# Shaping a minibinder for a Moumouvirus FNIP repeat protein

The target is an FNIP repeat-containing protein from Moumouvirus, or possibly one domain of it.

Target sequence: MQKISKYVYFSKEYYYEEIKNVLYKYNFRRIRFIVNCRNYKNIPDGITHLTFRPSFNQLVKDFIPTSVTHLIFGWEFNQLIQGCIPNNVKYLEFGGHFNQSIKGCIPNSVTHLIFGELFNQSIEGCIPDSVTHLTFGWLFKRSIKNNIPNSVVYLKLYKKFYEKVKEDIPNNIFVDIY

Starting binder sequence: MEELIARMVAELLENNTLETAKRYLREIEARGGTLLQAIDYIKRQKREHGETEEINDVMHNVFEGYVELKQEQAQ

Predicted structure:
Amino acid sequence: MQKISKYVYFSKEYYYEEIKNVLYKYNFRRIRFIVNCRNYKNIPDGITHLTFRPSFNQLVKDFIPTSVTHLIFGWEFNQLIQGCIPNNVKYLEFGGHFNQSIKGCIPNSVTHLIFGELFNQSIEGCIPDSVTHLTFGWLFKRSIKNNIPNSVVYLKLYKKFYEKVKEDIPNNIFVDIY
Amino acid sequence: MEELIARMVAELLENNTLETAKRYLREIEARGGTLLQAIDYIKRQKREHGETEEINDVMHNVFEGYVELKQEQAQ
């Protein structure tokens, strides 16, 4: 295990059972914790970087510790997330299948917000003023007019969607087209 | 499984229609394959052979075809 500056980076991924007994012994700030559909008790307090395995698709209400700052959902995740994302999350990435309403779901701590390939829900009033980096997936077709906060400086979106909405993108945003 | 996905991509590169994408996705699913396997194959092709507008259009129609197929199956 290796400690690096603001973030403790581990060279391997851990299941909950592997790390629950050692977390209290070490001053860790970054642990990649892989969750699948069978490892349910509590994710330990102190986890800062949480990644769900591609197959994980269960409700996460009251499951994600408040210490988490970097949250990555896997490919299959498509559950309701109202009240599920802790207020310290800064980096939030959804997987390919996620296509649930996000109204009131994204905390004001989030600076990097990445939607997956199939996401196509309304973003009206949903993107907090903390967000600086915003990514939409391949199938996103919803209105962005007046829905992109002034804080956003980086916007990544699919070329054919960009061609339809480019007049609605504020001039100060770097647009990364794929 | 990979041969079937490769045939889908080759056919879509020649004639990129949603009906072709759905036909292959239905067969892939029937054989126990997944959308993610198809997407991982296409991503690998982009890394090895370069990104083109044509391969991106194929990927987009694979996503669109998948959504249409799932809507049809839910009825």

Every structure and outcome here reflects a computer model's view of the interface, and none is a laboratory measurement.

## Helix 4 and the target's loops

The first mutant is F63Y. Binder F63, in helix 4, rests against the target's E117, L118, W138 and L139. The variant is predicted to bind about as well as the starting design, which remains the parent sequence. Tyrosine keeps the same partners, and binder V67 now reaches target L118. The added hydroxyl seems to be tolerated without contributing much.

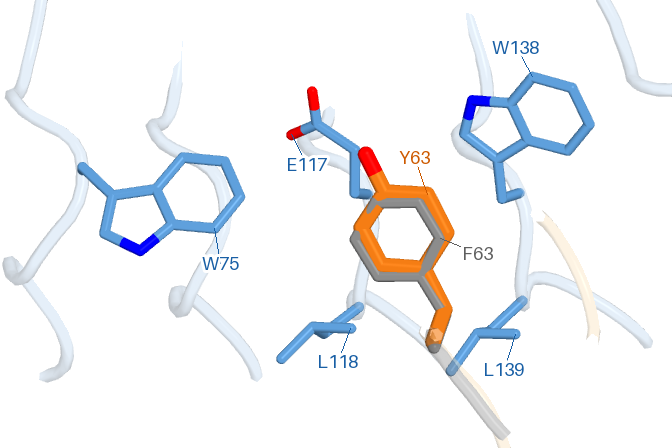
F63Y near target E117, L118, W138 and L139, with the old side chain in gray, the new one in orange and target residues in blue. Throughout, dashed lines are the polar contacts of just the one model drawn; the text counts only contacts that most of the models share.

N56E alters a helix 4 asparagine that lies against target W138. The consequence for predicted binding is a large loss, and the model cannot place the binder reliably. With no trustworthy contacts to read, we can only suspect that a negative charge sits poorly beside the tryptophan ring.

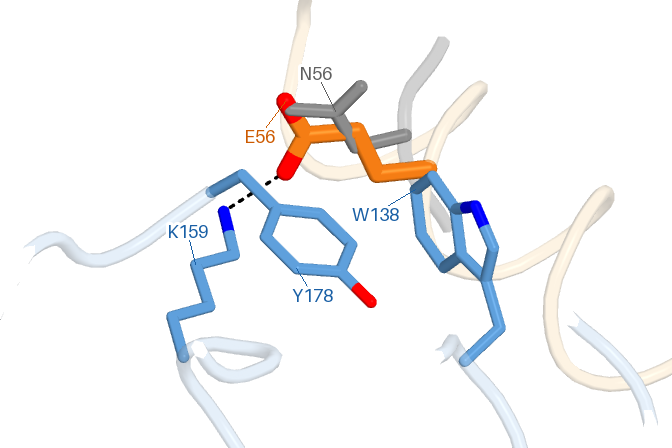
N56E with target W138, K159 and Y178.

F63Y/V67F pairs the tyrosine at 63 with a change to binder V67, which touches target L139. Predicted affinity goes down. Y63 keeps the phenylalanine's contacts, and F67 meets both L118 and L139 of the target. Since F63Y alone is neutral, V67F is the likely cause, perhaps because neighboring rings crowd each other.

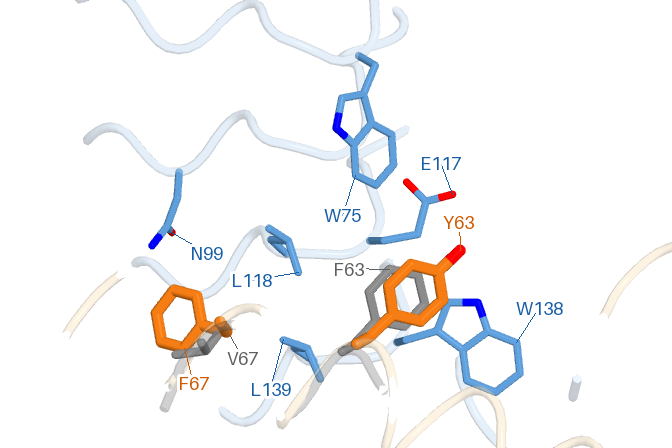
F63Y/V67F near target E117, L118, W138 and L139.

E64I replaces a binder glutamate that leans on target L139 and forms a salt bridge with target K141. This variant is expected to be a far worse binder than the parent sequence, and no dependable complex emerges. Isoleucine might suit a neighboring leucine, but it cannot pair with a lysine's charge.

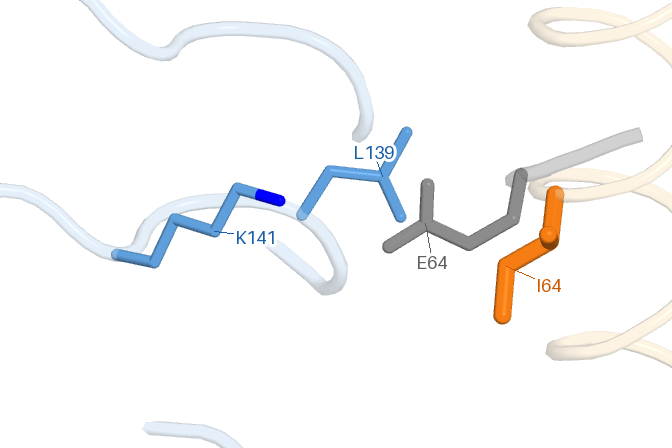
E64I with target L139 and K141.

E64A puts a small side chain at the same position. Modelled binding worsens, though less severely. Alanine only grazes target L139 and loses the salt bridge, while binder V67 picks up target L118. Both changes at 64 suggest that the pairing with K141 matters. Isoleucine may cost more because its branched side chain is less comfortable in a helix.

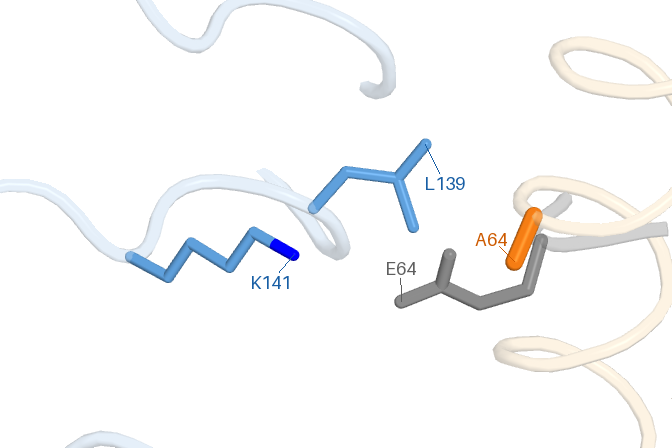
E64A with target L139 and K141.

## Helix 4 near target Y158, K159 and K160

E53D shortens the binder glutamate that forms a salt bridge with target K159. Predicted affinity stays about level, and the parent sequence is retained. Aspartate makes the same bridge, probably because the flexible lysine can adjust to a shorter partner.

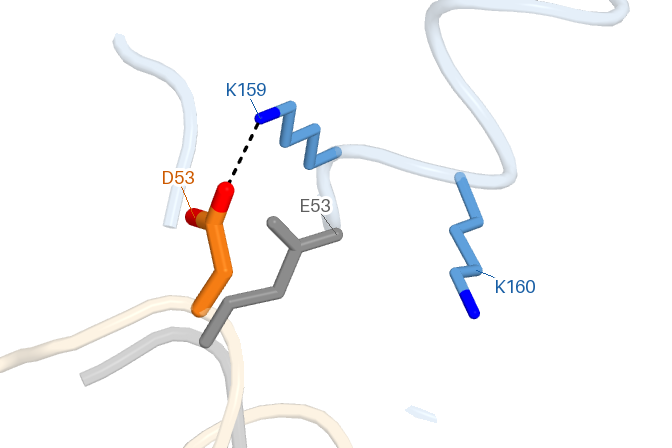
E53D with target K159 and K160.

N56I/D57E changes both the asparagine against target W138 and the aspartate paired with target K160. The variant is predicted to be a worse binder than the parent sequence. I56 still touches W138 and E57 still pairs with K160, so the contacts do not explain the decline, and neither change can be singled out.

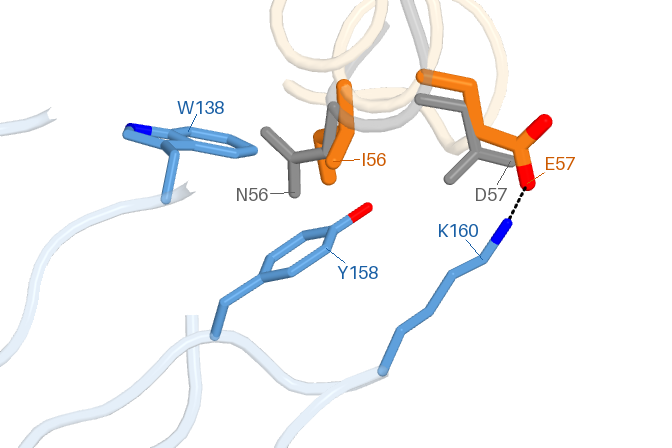
N56I/D57E with target W138, Y158 and K160.

K46L/D57L puts leucines in place of a helix 3 lysine that just brushes target W138 and the aspartate paired with target K160. Computed binding worsens sharply, leaving the binder's position uncertain. Losing the salt bridge is a plausible cause, but K46L may also contribute.

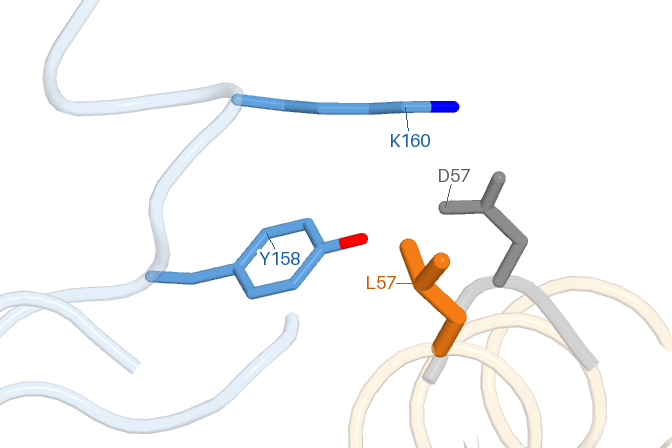
D57L with target Y158 and K160.

H60V/F63H changes central residues of helix 4. Binder H60 hydrogen-bonds to the backbone of target W138 and contacts W138, L139 and Y158, while F63 covers the adjacent patch around target L118. Predicted affinity falls steeply, with no credible binding arrangement. Valine cannot make that hydrogen bond, and histidine is more polar than phenylalanine, so either change could be responsible.

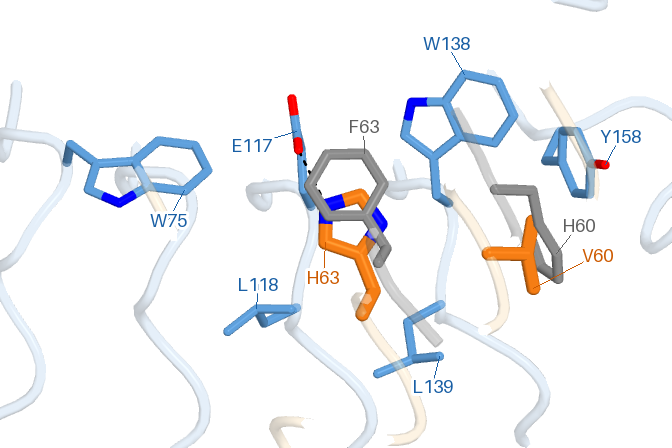
H60V/F63H near target L118, W138, L139 and Y158.

## The region around target W75

I39R changes a helix 3 isoleucine that has no consistent contact with the target. The variant is predicted to be a far better binder, and it becomes the parent sequence. R39 lies against target W75 and forms a salt bridge with target E117, although binder H60 loses its hydrogen bond to the W138 backbone. Arginine plausibly suits this spot because it can both rest on an aromatic ring and reach an acid.

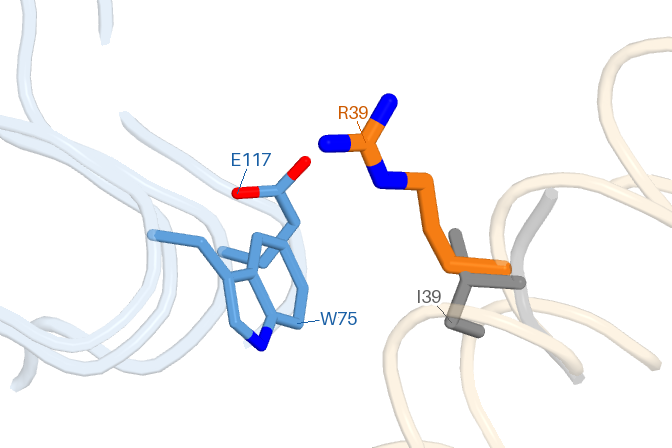
I39R with target W75 and E117.

N56V/F63W is made with R39 in place. Binder N56 touches target W138, and F63 now touches target W75 as well as its earlier partners. Modelled binding is much worse, and the complex is no longer predicted with confidence. Tryptophan may be too bulky, or valine may be a poor substitute for an asparagine whose other replacements also appear only in poorer mutants.

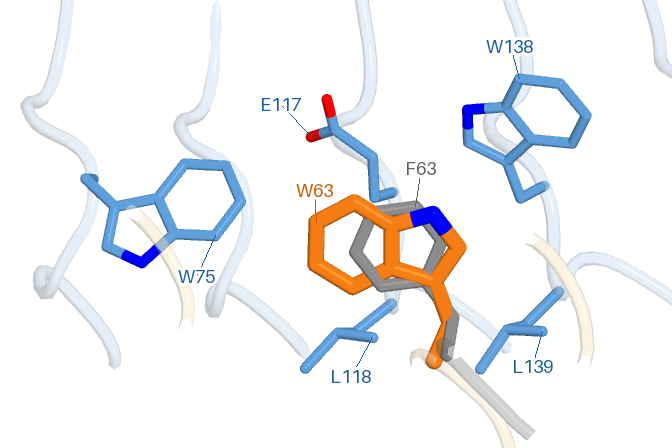
F63W near target W75, E117, L118, W138 and L139.

L36E changes a helix 3 leucine that sits against target W75. Predicted affinity drops. The glutamate still touches W75, but a charged group is probably a poorer cover for the ring than leucine's nonpolar surface.

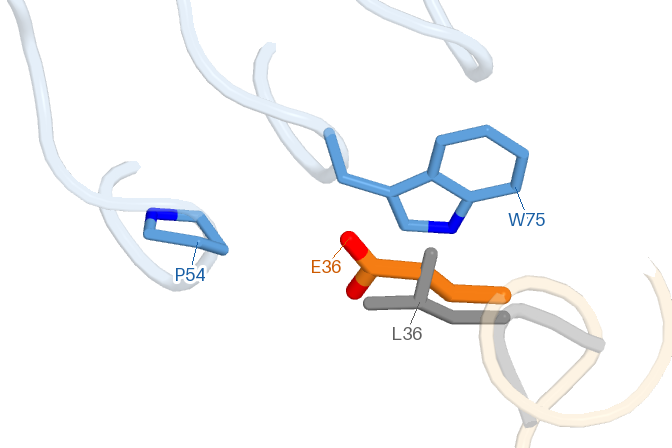
L36E with target P54 and W75.

## From target K159 to W138

E53F puts an aromatic ring where the binder has a salt bridge to target K159. The variant is expected to bind less well than the parent sequence. F53 rests against K159, and binder N56 gains a contact with target Y178, but these apparently do not repay the lost charge pair.

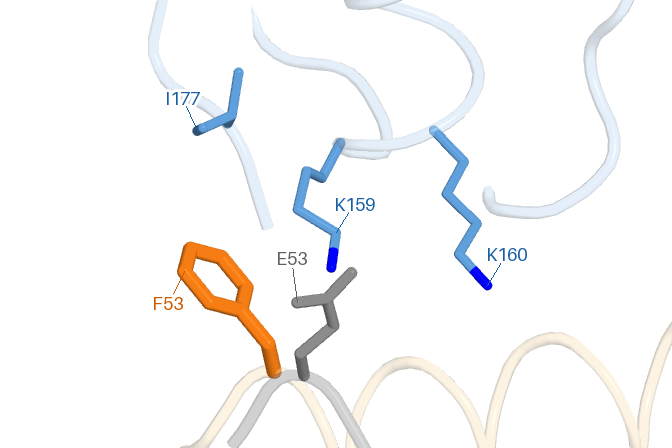
E53F with target K159, K160 and I177.

E53F/F63L combines that change with a smaller side chain at 63, where phenylalanine touches target W75, E117, L118, W138 and L139. Predicted binding improves, and both changes join the parent sequence. L63 gives up W75 but keeps the other partners, while F53 now reaches target I177 and Y178 as well as K159. Binder N56 touches Y178 and trades its packing against W138 for a backbone hydrogen bond to it.

Because E53F alone is unfavorable, F63L makes the difference in this background. Perhaps the smaller residue lets helix 4 settle so that F53 fits better. F63L is not tested alone, so we cannot tell whether it needs F53.

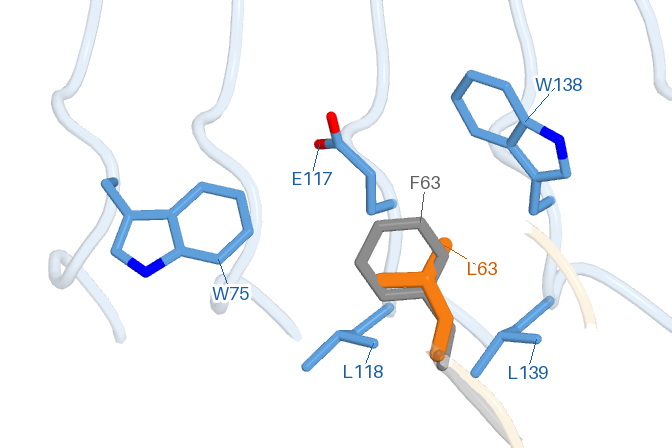
F63L near target W75, E117, L118, W138 and L139.

K46M replaces the helix 3 lysine at the fringe of target W138. Predicted affinity rises, and M46 is carried forward. Methionine itself makes only a glancing contact with W138. However, binder N56 regains its packing against that residue and adds a hydrogen bond to it, while binder Y66 stops packing against target H97. The benefit may therefore be indirect, through a small adjustment around W138.

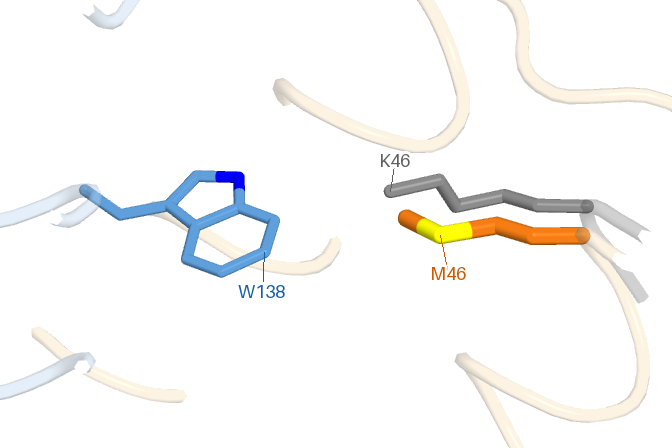
K46M with target W138.

## Near target E117 and H97

R39N shortens the binder residue that touches target W75 and pairs with target E117. The variant is predicted to bind about as well as the parent sequence, which keeps R39. Asparagine still touches W75, while binder K43 takes over the salt bridge to E117 and also meets target W138. This suggests that the positive partner for E117 can come from either position.

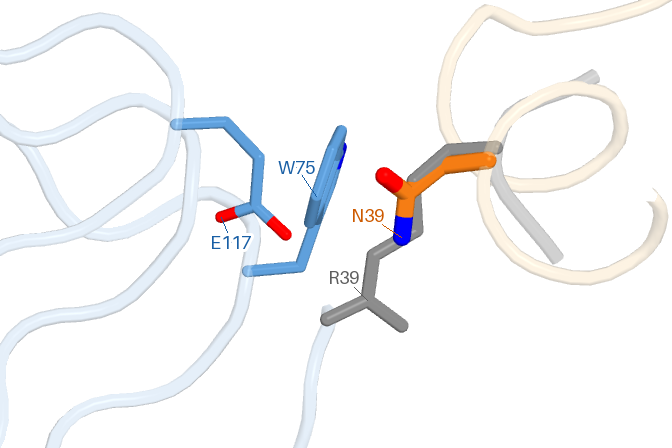
R39N with target W75 and E117.

Y66F removes the hydroxyl from a binder tyrosine that hydrogen-bonds to target H97 and rests against target L118. Computed binding holds roughly steady, and Y66 stays. Phenylalanine keeps the L118 contact without the hydrogen bond, so that bond appears to add little.

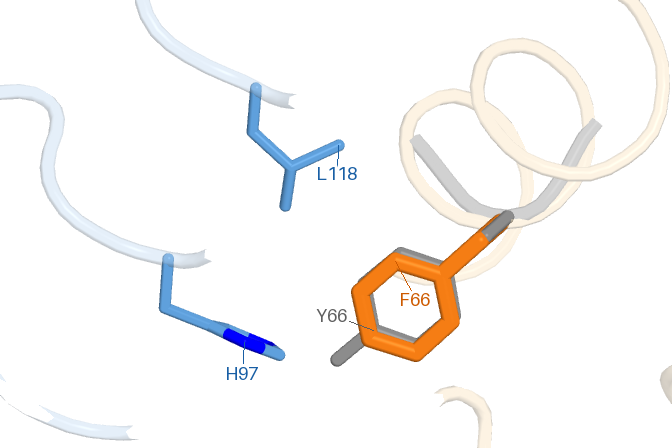
Y66F with target H97 and L118.

## What this target wants

The best design overall carries I39R/K46M/E53F/F63L. It is predicted to bind far better than the starting design, with a confidently modelled interface.

Final binder sequence: MEELIARMVAELLENNTLETAKRYLREIEARGGTLLQARDYIKRQMREHGETFEINDVMHNVLEGYVELKQEQAQ

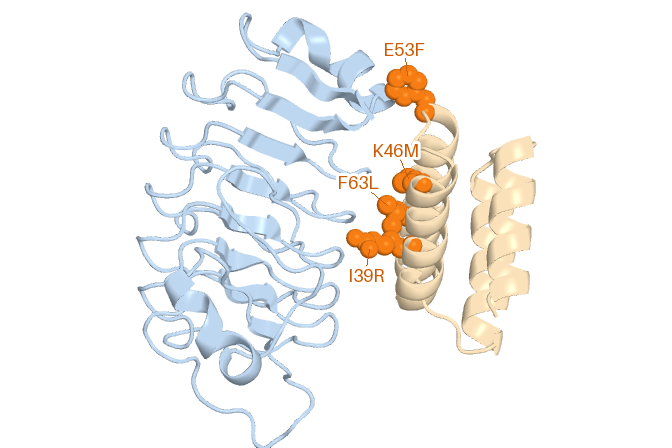
The whole final complex, with the target in pale blue, the binder in pale orange and the side chains that differ from the start as orange spheres.

The predictions favor a binder that covers the target's aromatic and nonpolar loop residues and matches the charges around them. On helix 3, binder L35 and L36 cover target W75, and leucine is preferred to glutamate at 36. Position 39 does well with arginine, or with asparagine when K43 pairs with target E117. Methionine is favored over lysine at 46.

On helix 4, binder N56, M59, H60 and L63 surround target W138, with H60 and L63 also covering L139. Asparagine is the best-supported choice at 56. Position 63 accepts phenylalanine or tyrosine, but favors leucine when F53 lies against target K159, I177 and Y178. With phenylalanine at 63, an acid at 53 does better. The predictions also favor keeping binder D57 opposite target K160 and binder E64 opposite target K141, while either tyrosine or phenylalanine serves at 66, against target L118.

The clearest things to avoid are glutamate at 36 or 56, loss of the acid at 64, and probably a bulky ring at 67. Leucine at 46 or 57, isoleucine or valine at 56, glutamate at 57, valine at 60, and histidine or tryptophan at 63 appear only in unfavorable combinations, so their individual effects remain uncertain.